# A helical minibinder against a bacterial killer suppression protein

The target is a small bacterial protein known as killer suppression protein. Its binding site lies mainly along one helix, where a strip of nonpolar side chains is bordered by lysines and arginines, and extends onto nearby loops.

Target sequence: MEIRAKGKLKAALESEAECKRQYGSDMTKKIMLRQNVLRAAGSLADFWPPNSGPERCHELKGDLAGTFSIDLKQPFRLLFVPIEESPPSDRSDEQSRWTSITKVEIVGIEDTHG

Starting binder, 85 residues: QLPAIEILAGILEFIAAPYPLDENDFEELDNVIYAAAARLKKEDTSEEEKQALKKQAKRRAKALKKKGEKKKVKLVNLMIKKLSQ

Predicted structure:
């Protein structure tokens, strides 16, 4: 899949040294691994069904609907959104929707306890 | 989108880095190697490029073996096997 990021996140994702400065060595290991996992995937459907595999990929609910999460070092998660996807109101088959997602933007590295 | 050969090269350098890896990391890297290898079969990657990465992977496996990194060596050997198919 194509992955994108902006600003401070882009700087960290493009440089191991910068990532270590911002997040430390253990988190950098997980961040770099997750980037390799996302890049190697053909589409988001490679992670179907939701919460399967060590990444535990799933869509967030409520106010964050449309944002996807994969695990980093607990309690942190990598958050990303589809690029150029049709509006969520047109989702009749969730697995087919995940098949259509081939480009994502990383939007956060978040502690889910906070 | 990066070519599969470049994705595999990046994975090789990640495995070779001095990060300690846990059981989930090994499972994920195994899955990533299989996924990137499946893409490699669909791409027009030259035999020269595959042999170059295979040679680099063999060098990394030898260094990891000297350090006693048995599980990392297994992952690199999986990559070498996929590059040979």
């Amino acid at each position: 899949m194509e992955i994108r990021a902006k600003g401070k996140l882009k700087a960290a994702l493009e440089s191991e040294a910068e990532c270590k400065r911002q997040y430390g060595s253990d988190m950098t290991k997980k961040i770099m691994l997750r980037q390799n996992v996302l890049r190697a995937a053909g589409s988001l459907a490679d992670f179907w069904p939701p919460n399967s595999g060590p990444e535990r990929c799933h869509e967030l609910k409520g106010d964050l609907a449309g944002t996807f999460s994969i695990d980093l070092k607990q309690p942190f998660r990598l958050l990303f959104v589809p690029i150029e996807e049709s509006p969520p109101s047109d989702r009749s088959d969730e697995q087919s929707r995940w098949t259509s997602i081939t480009k994502v933007e990383i939007v956060g590295i978040e502690d889910t306890h906070g | 989108q990066l070519p599969a050969i470049e994705i595999l090269a990046g994975i090789l350098e990640f495995i070779a880095a001095p990060y300690p890896l846990d059981e989930n990391d090994f499972e994920e890297l195994d899955n990533v190697i299989y996924a990137a290898a499946a893409r490699l079969k669909k791409e027009d990657t030259s035999e020269e490029e595959k042999q170059a990465l295979k040679k680099q992977a063999k060098r990394r496996a030898k260094a990891l073996k000297k350090k006693g990194e048995k599980k990392k060596v297994k992952l690199v050997n999986l990559m070498i096997k996929k590059l040979s198919q």

All structures and outcomes here are computed rather than measured, so read every effect on binding as a prediction.

The binder meets the site with two helices and the loop between them. Each mutant is compared with the parent sequence, meaning the best design so far, and its changes are carried forward only if it ranks higher.

## The amino terminus and first helix

After Q1→R, the binder is predicted to show a large loss in affinity relative to the parent sequence. Binder Q1 only grazes target M1, R39 and A41, and the mutant cannot be placed reliably on the target. So light a contact offers little to lose, which suggests that the new residue is itself the problem, perhaps through repulsion from target R39.

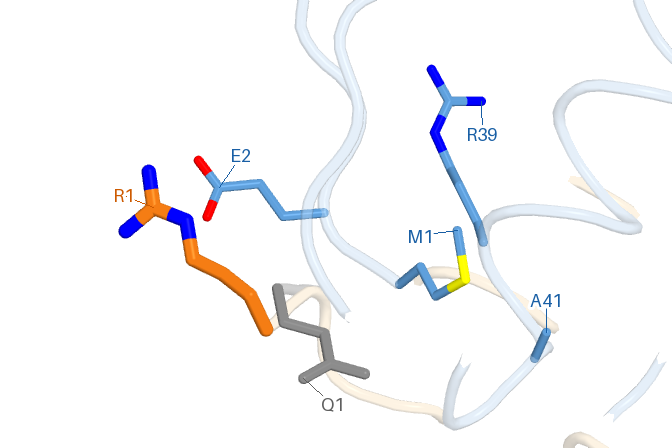
Q1→R near target M1, E2, R39 and A41, with the old side chain in gray, the new one in orange and target residues in blue. Throughout, dashed lines are the polar contacts of just the one model drawn; the text goes by what most predictions agree on, which may be fewer bonds.

With Q1→K, predicted binding weakens, though less severely. The glancing contacts of glutamine again give way to an uncertain complex. Lysine and arginine are both long and positively charged, so the same repulsion could explain both results. The parent sequence keeps Q1.

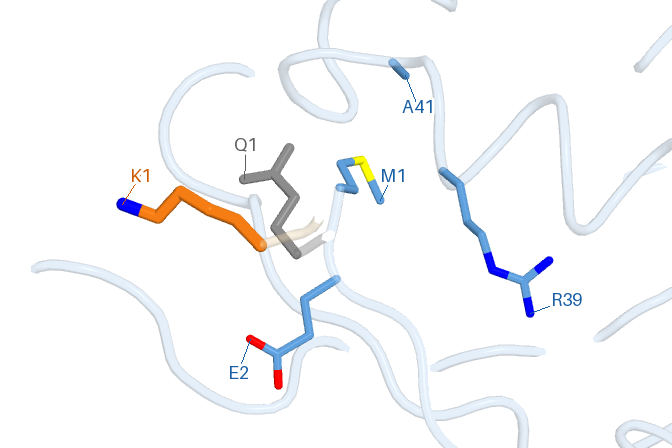
Q1→K beside target M1, E2, R39 and A41.

It seems that F14→Y, when placed in the parent sequence, is highly unfavorable to predicted binding. Binder F14, in the first helix, rests against target K29, M32 and L33, whereas the mutant has no dependable bound structure. Tyrosine adds only a hydroxyl group, but a snug, largely nonpolar patch may offer that group neither room nor a hydrogen-bond partner.

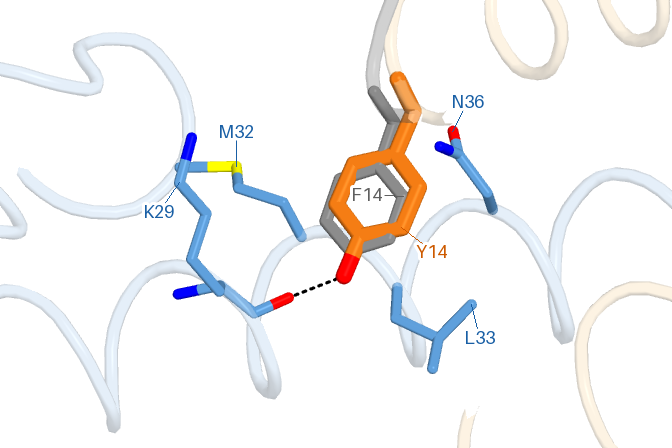
F14→Y among target K29, M32, L33 and N36.

After I11→W and F14→H together, the binder is expected to lose much of its affinity. In the parent sequence, I11 lies against target N36, one helical turn from the F14 contact. The mutant's placement is uncertain. Tryptophan may be too bulky, and histidine too polar for target M32 and L33, but their effects cannot be separated.

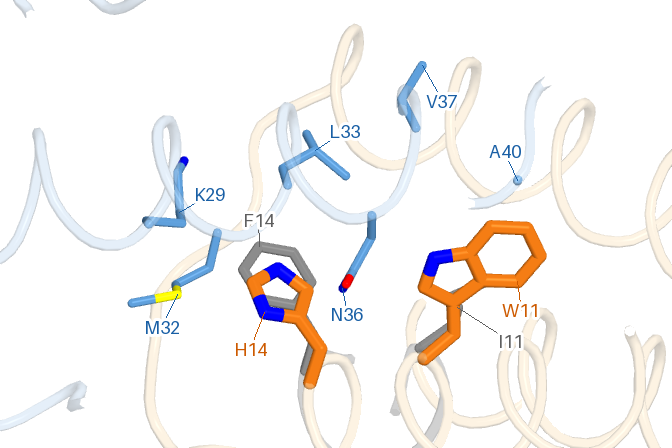
I11→W and F14→H with target K29, M32, L33, N36, V37 and A40.

## Acidic residues of the loop and second helix

With D25→A, modeled binding weakens sharply. Binder D25, early in the second helix, forms salt bridges with target K29 and K30. Alanine cannot pair with a lysine, and no convincing complex emerges. The likely lesson is that this basic patch needs an opposing charge.

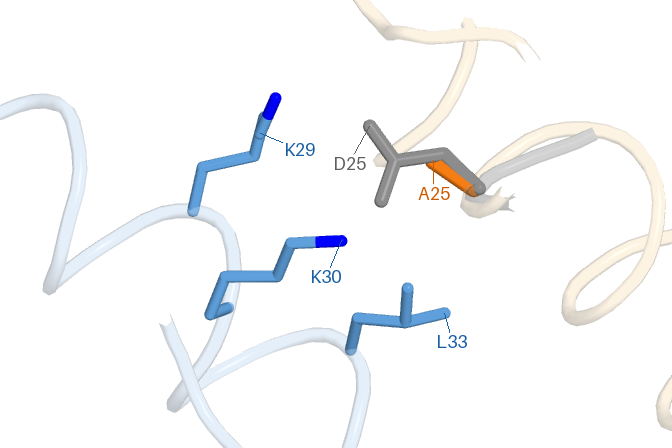
D25→A, superimposed on the parent's bound position, with target K29, K30 and L33.

The pair E27→W and V32→M appears strongly unfavorable to predicted binding. In the parent's second helix, E27 touches target P54 and V32 meets target V37. Both replacements are larger and might crowd the interface, but without a reliable model of the mutant or a test of each change alone, neither can be blamed.

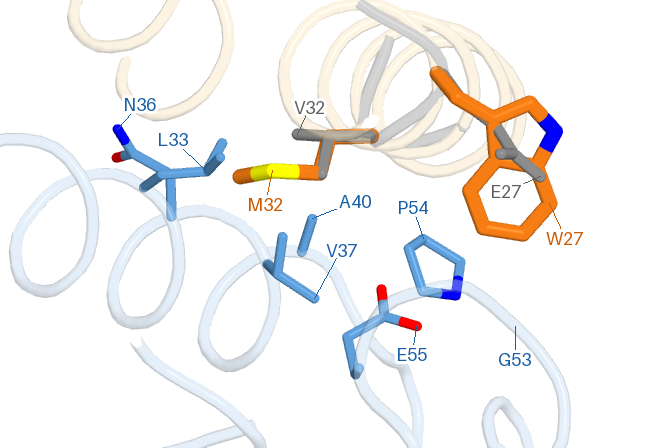
E27→W and V32→M, superimposed on the parent's bound position, with target L33, N36, V37, A40, G53, P54 and E55.

After D22→Y, computed affinity falls far below that of the parent sequence. Binder D22 sits in the connecting loop and pairs with target K30, while the mutant's binding mode is unresolved. Tyrosine both removes the charge and introduces a large ring, and either could be costly.

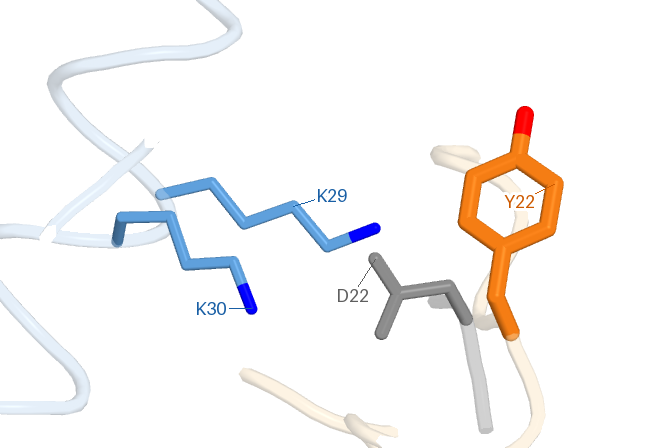
D22→Y next to target K29 and K30.

## The end of the target helix

With I7→D, predicted binding weakens. Binder I7, in the first helix, lies against target R39 and A40. Aspartate could in principle pair with that arginine, but no trustworthy complex supports the idea. The position probably calls for nonpolar contact, since a carboxylate is costly to remove from water.

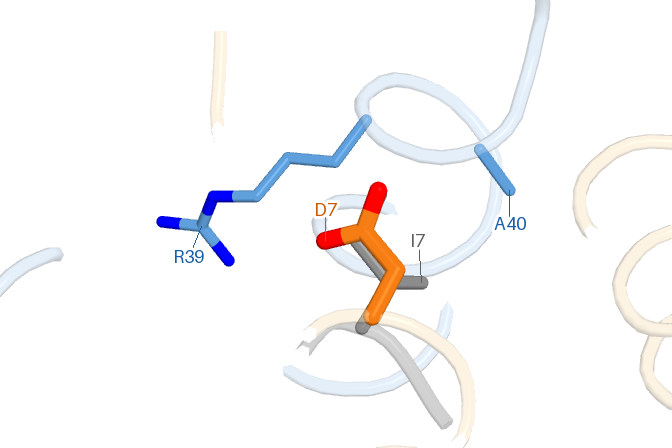
I7→D facing target R39 and A40.

It seems that R39→A, in the binder's second helix, is very unfavorable to modeled binding. Binder R39 forms a hydrogen bond to the backbone of target R39, which happens to share its number. The alanine side chain has neither the reach nor the donor groups for this bond, which may be why the mutant finds no well-defined position.

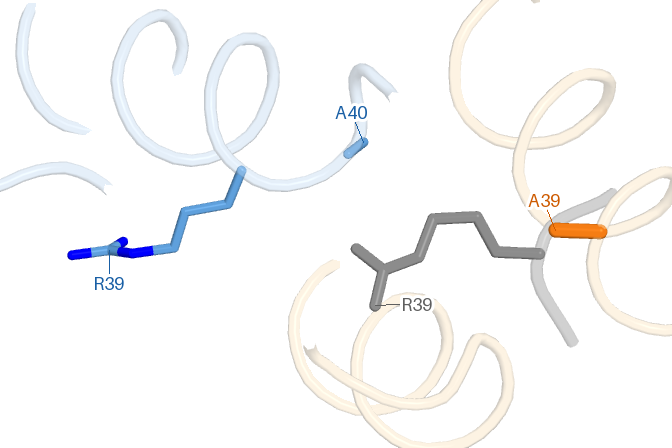
Binder R39→A opposite target R39 and A40.

After I7→V, the binder is predicted to show a large gain in affinity, and this mutant becomes the parent sequence. Valine touches target R39 and A40 just as isoleucine does, so the contacts alone do not explain the gain. It stays nonpolar, unlike aspartate, and being one carbon smaller than isoleucine it may let the helix sit more comfortably.

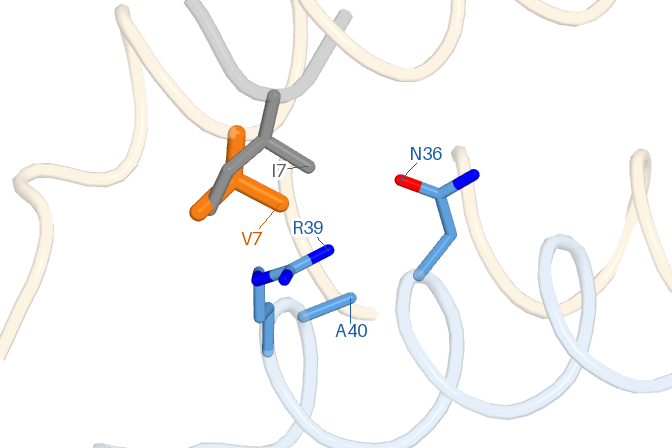
I7→V with target N36, R39 and A40.

## The connecting loop and the rim

With Y19→R and V32→M, computed binding weakens greatly. Binder Y19, in the loop, hydrogen-bonds to target E16 and leans on E16 and K29, while binder V32 meets target V37. The mutant yields no reliable complex. V32→M is now common to two poor mutants, which casts suspicion on it, although losing the tyrosine could be sufficient here.

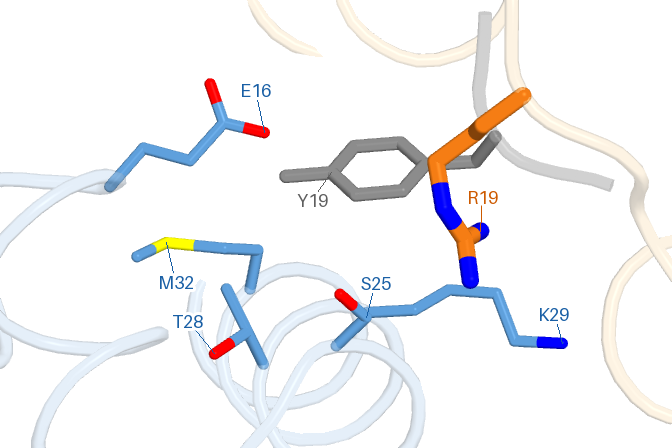
Y19→R, superimposed on the parent's bound position, with target E16, S25, T28, K29 and M32.

Placed in the parent sequence, A38→R seems favorable to predicted binding, and it is carried forward. In this comparison, neither alanine nor arginine at this second-helix position makes a consistent contact with the target. The gain therefore has no clear structural explanation, although longer-range electrostatics might contribute.

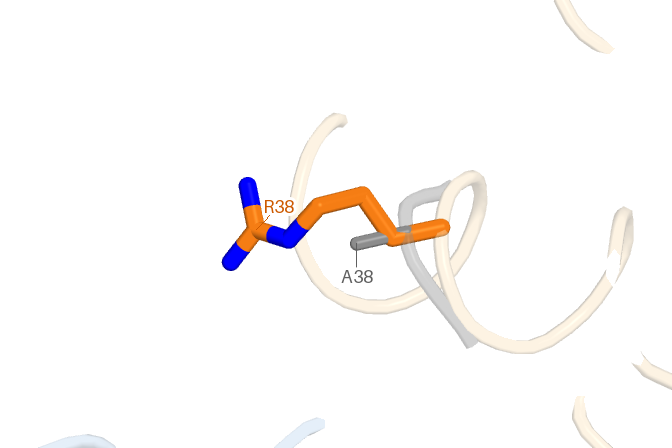
A38→R on the binder, with no target residue near enough to be drawn.

After Q1→S and L21→F, the binder is expected to gain affinity, and both changes join the parent sequence. Before the change, binder Q1 rests on target M1; serine only brushes target M1, E2 and T102. In the binder's loop, F21 lies against target K29, as leucine does. The ring may cover more of the lysine's hydrocarbon stem, and serine avoids a long positive side chain at the terminus, but neither change can be credited alone.

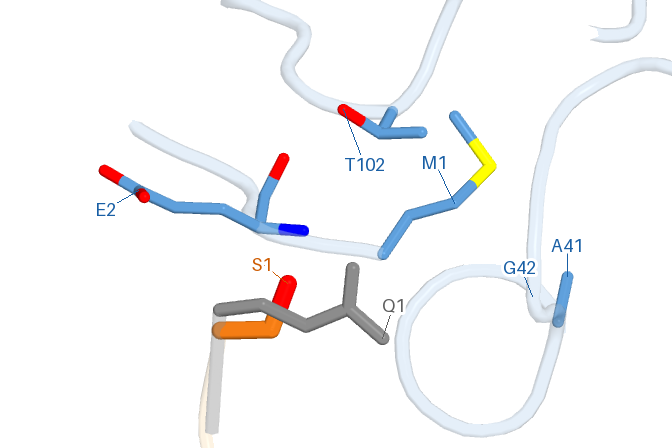
Q1→S near target M1, E2, A41, G42 and T102.

With D22→K, predicted binding holds roughly steady, so the parent sequence keeps D22. In this background, aspartate and lysine alike only skim target K29. The contrast with D22→Y may reflect context: that change removes a salt bridge to target K30, whereas this parent shows none to lose. A flexible lysine may also be easier to accommodate than a ring.

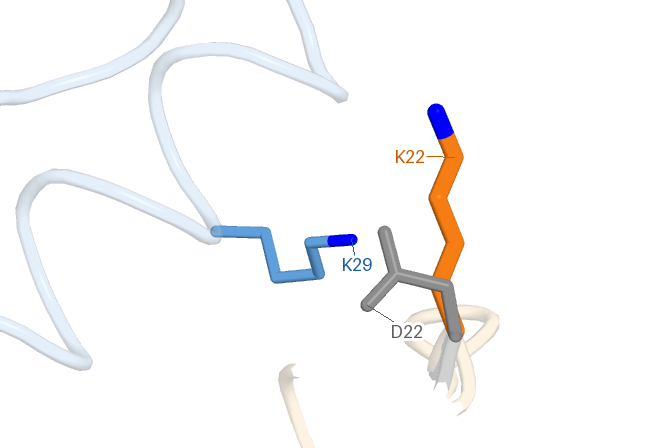
D22→K beside target K29.

It seems that Y19→K is strongly unfavorable to computed binding. Binder Y19 hydrogen-bonds to target E16 and nestles among E16, K20, T28 and K29. Lysine forms a salt bridge with E16 and still touches K29, but loses the rest of the packing. Together with the mutant containing Y19→R, this suggests that a complementary charge cannot replace the broad surface of the ring.

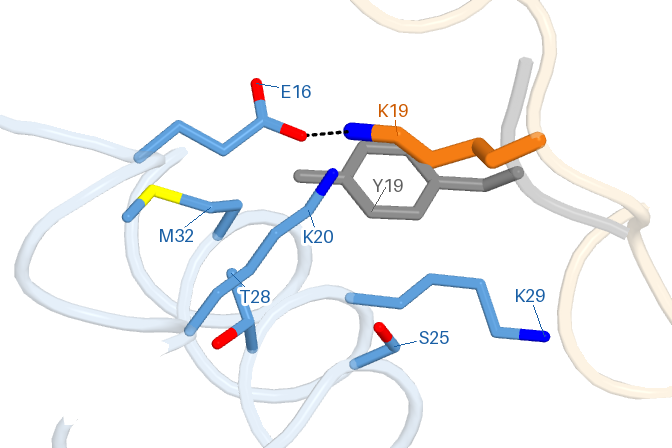
Y19→K among target E16, K20, S25, T28, K29 and M32.

## The surface around target P54

After E28→A, the binder is predicted to gain affinity, and the change is kept. Binder E28, in the second helix, forms salt bridges with target K30 and R34 and touches L33 and P54, but it also lies close to the like charge of target E55. Alanine retains the L33 and P54 contacts. Elsewhere, binder S1 settles against target M1 and E2, and binder Y19 exchanges target T28 for M32. Relief of repulsion, along with a lower cost of shedding water, may outweigh the lost salt bridges.

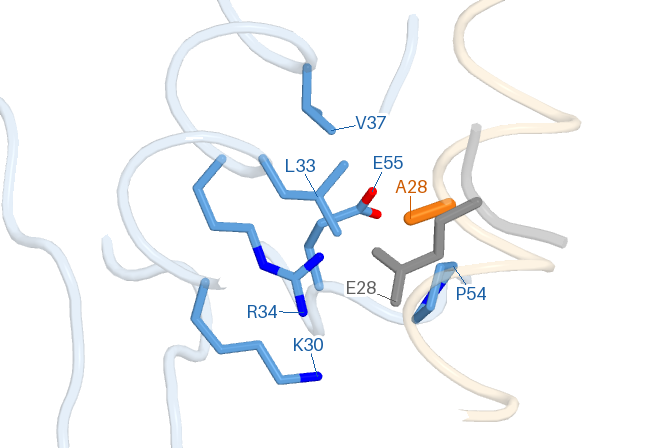
E28→A with target K30, L33, R34, V37, P54 and E55.

With E27→I, modeled binding is about unchanged, and the parent sequence keeps E27. Both side chains rest against target P54 from the second helix. That contact apparently needs no charge and gains little from a more nonpolar residue.

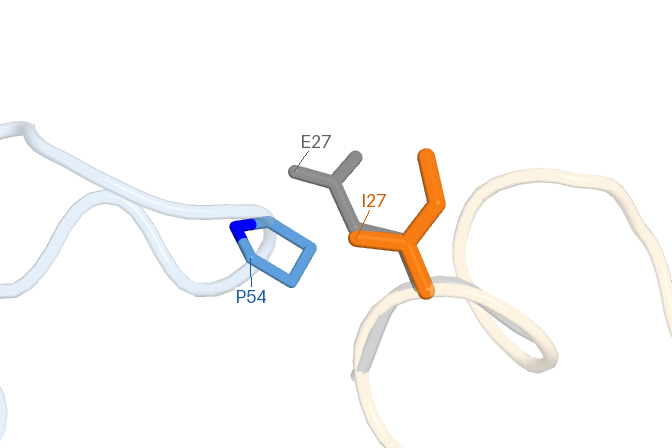
E27→I against target P54.

## The interface as a whole

The best design carries Q1→S, I7→V, L21→F, E28→A and A38→R, and its predicted binding is far better than that of the starting binder.

Its sequence: SLPAIEVLAGILEFIAAPYPFDENDFEALDNVIYAAARRLKKEDTSEEEKQALKKQAKRRAKALKKKGEKKKVKLVNLMIKKLSQ

The complex is modeled with confidence. In it, binder R38 forms a salt bridge with target D46, a possible reason for the benefit of A38→R, although the contact is not consistent across models. Binder D22 again pairs with target K30, and binder N24 hydrogen-bonds to target R34 and the backbone of P54.

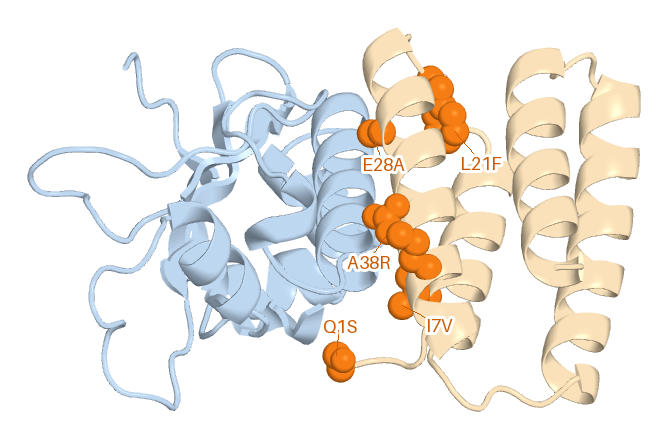
The whole complex, with the target in pale blue, the binder in pale orange and side chains that differ from the start as orange spheres.

The predictions favor a binder that covers the target helix with closely fitted nonpolar side chains. These include valine at binder position 7 against target R39 and A40, phenylalanine at 14 against target K29, M32 and L33, and alanine at 28 against target L33 and P54. Binder I11, F21, L29, V32 and A35 complete this surface, though none is tested alone.

Around that core, the predictions favor tyrosine at binder position 19, for its ring and its hydrogen bond to target E16; aspartate at 25, facing target K29 and K30; and arginine at 39, reaching the target backbone. Arginine is also preferred to alanine at 38. Binder positions 22 and 27 tolerate some substitutions, although mutants with large aromatic residues there fare poorly.

The models argue against a long positive side chain at binder position 1, an acid at 7 or 28, a polar ring at 14 and a basic residue at 19. Less firmly, they discourage extra bulk at 11 and 32. A salt bridge is best judged together with the packing it displaces and the other charges nearby.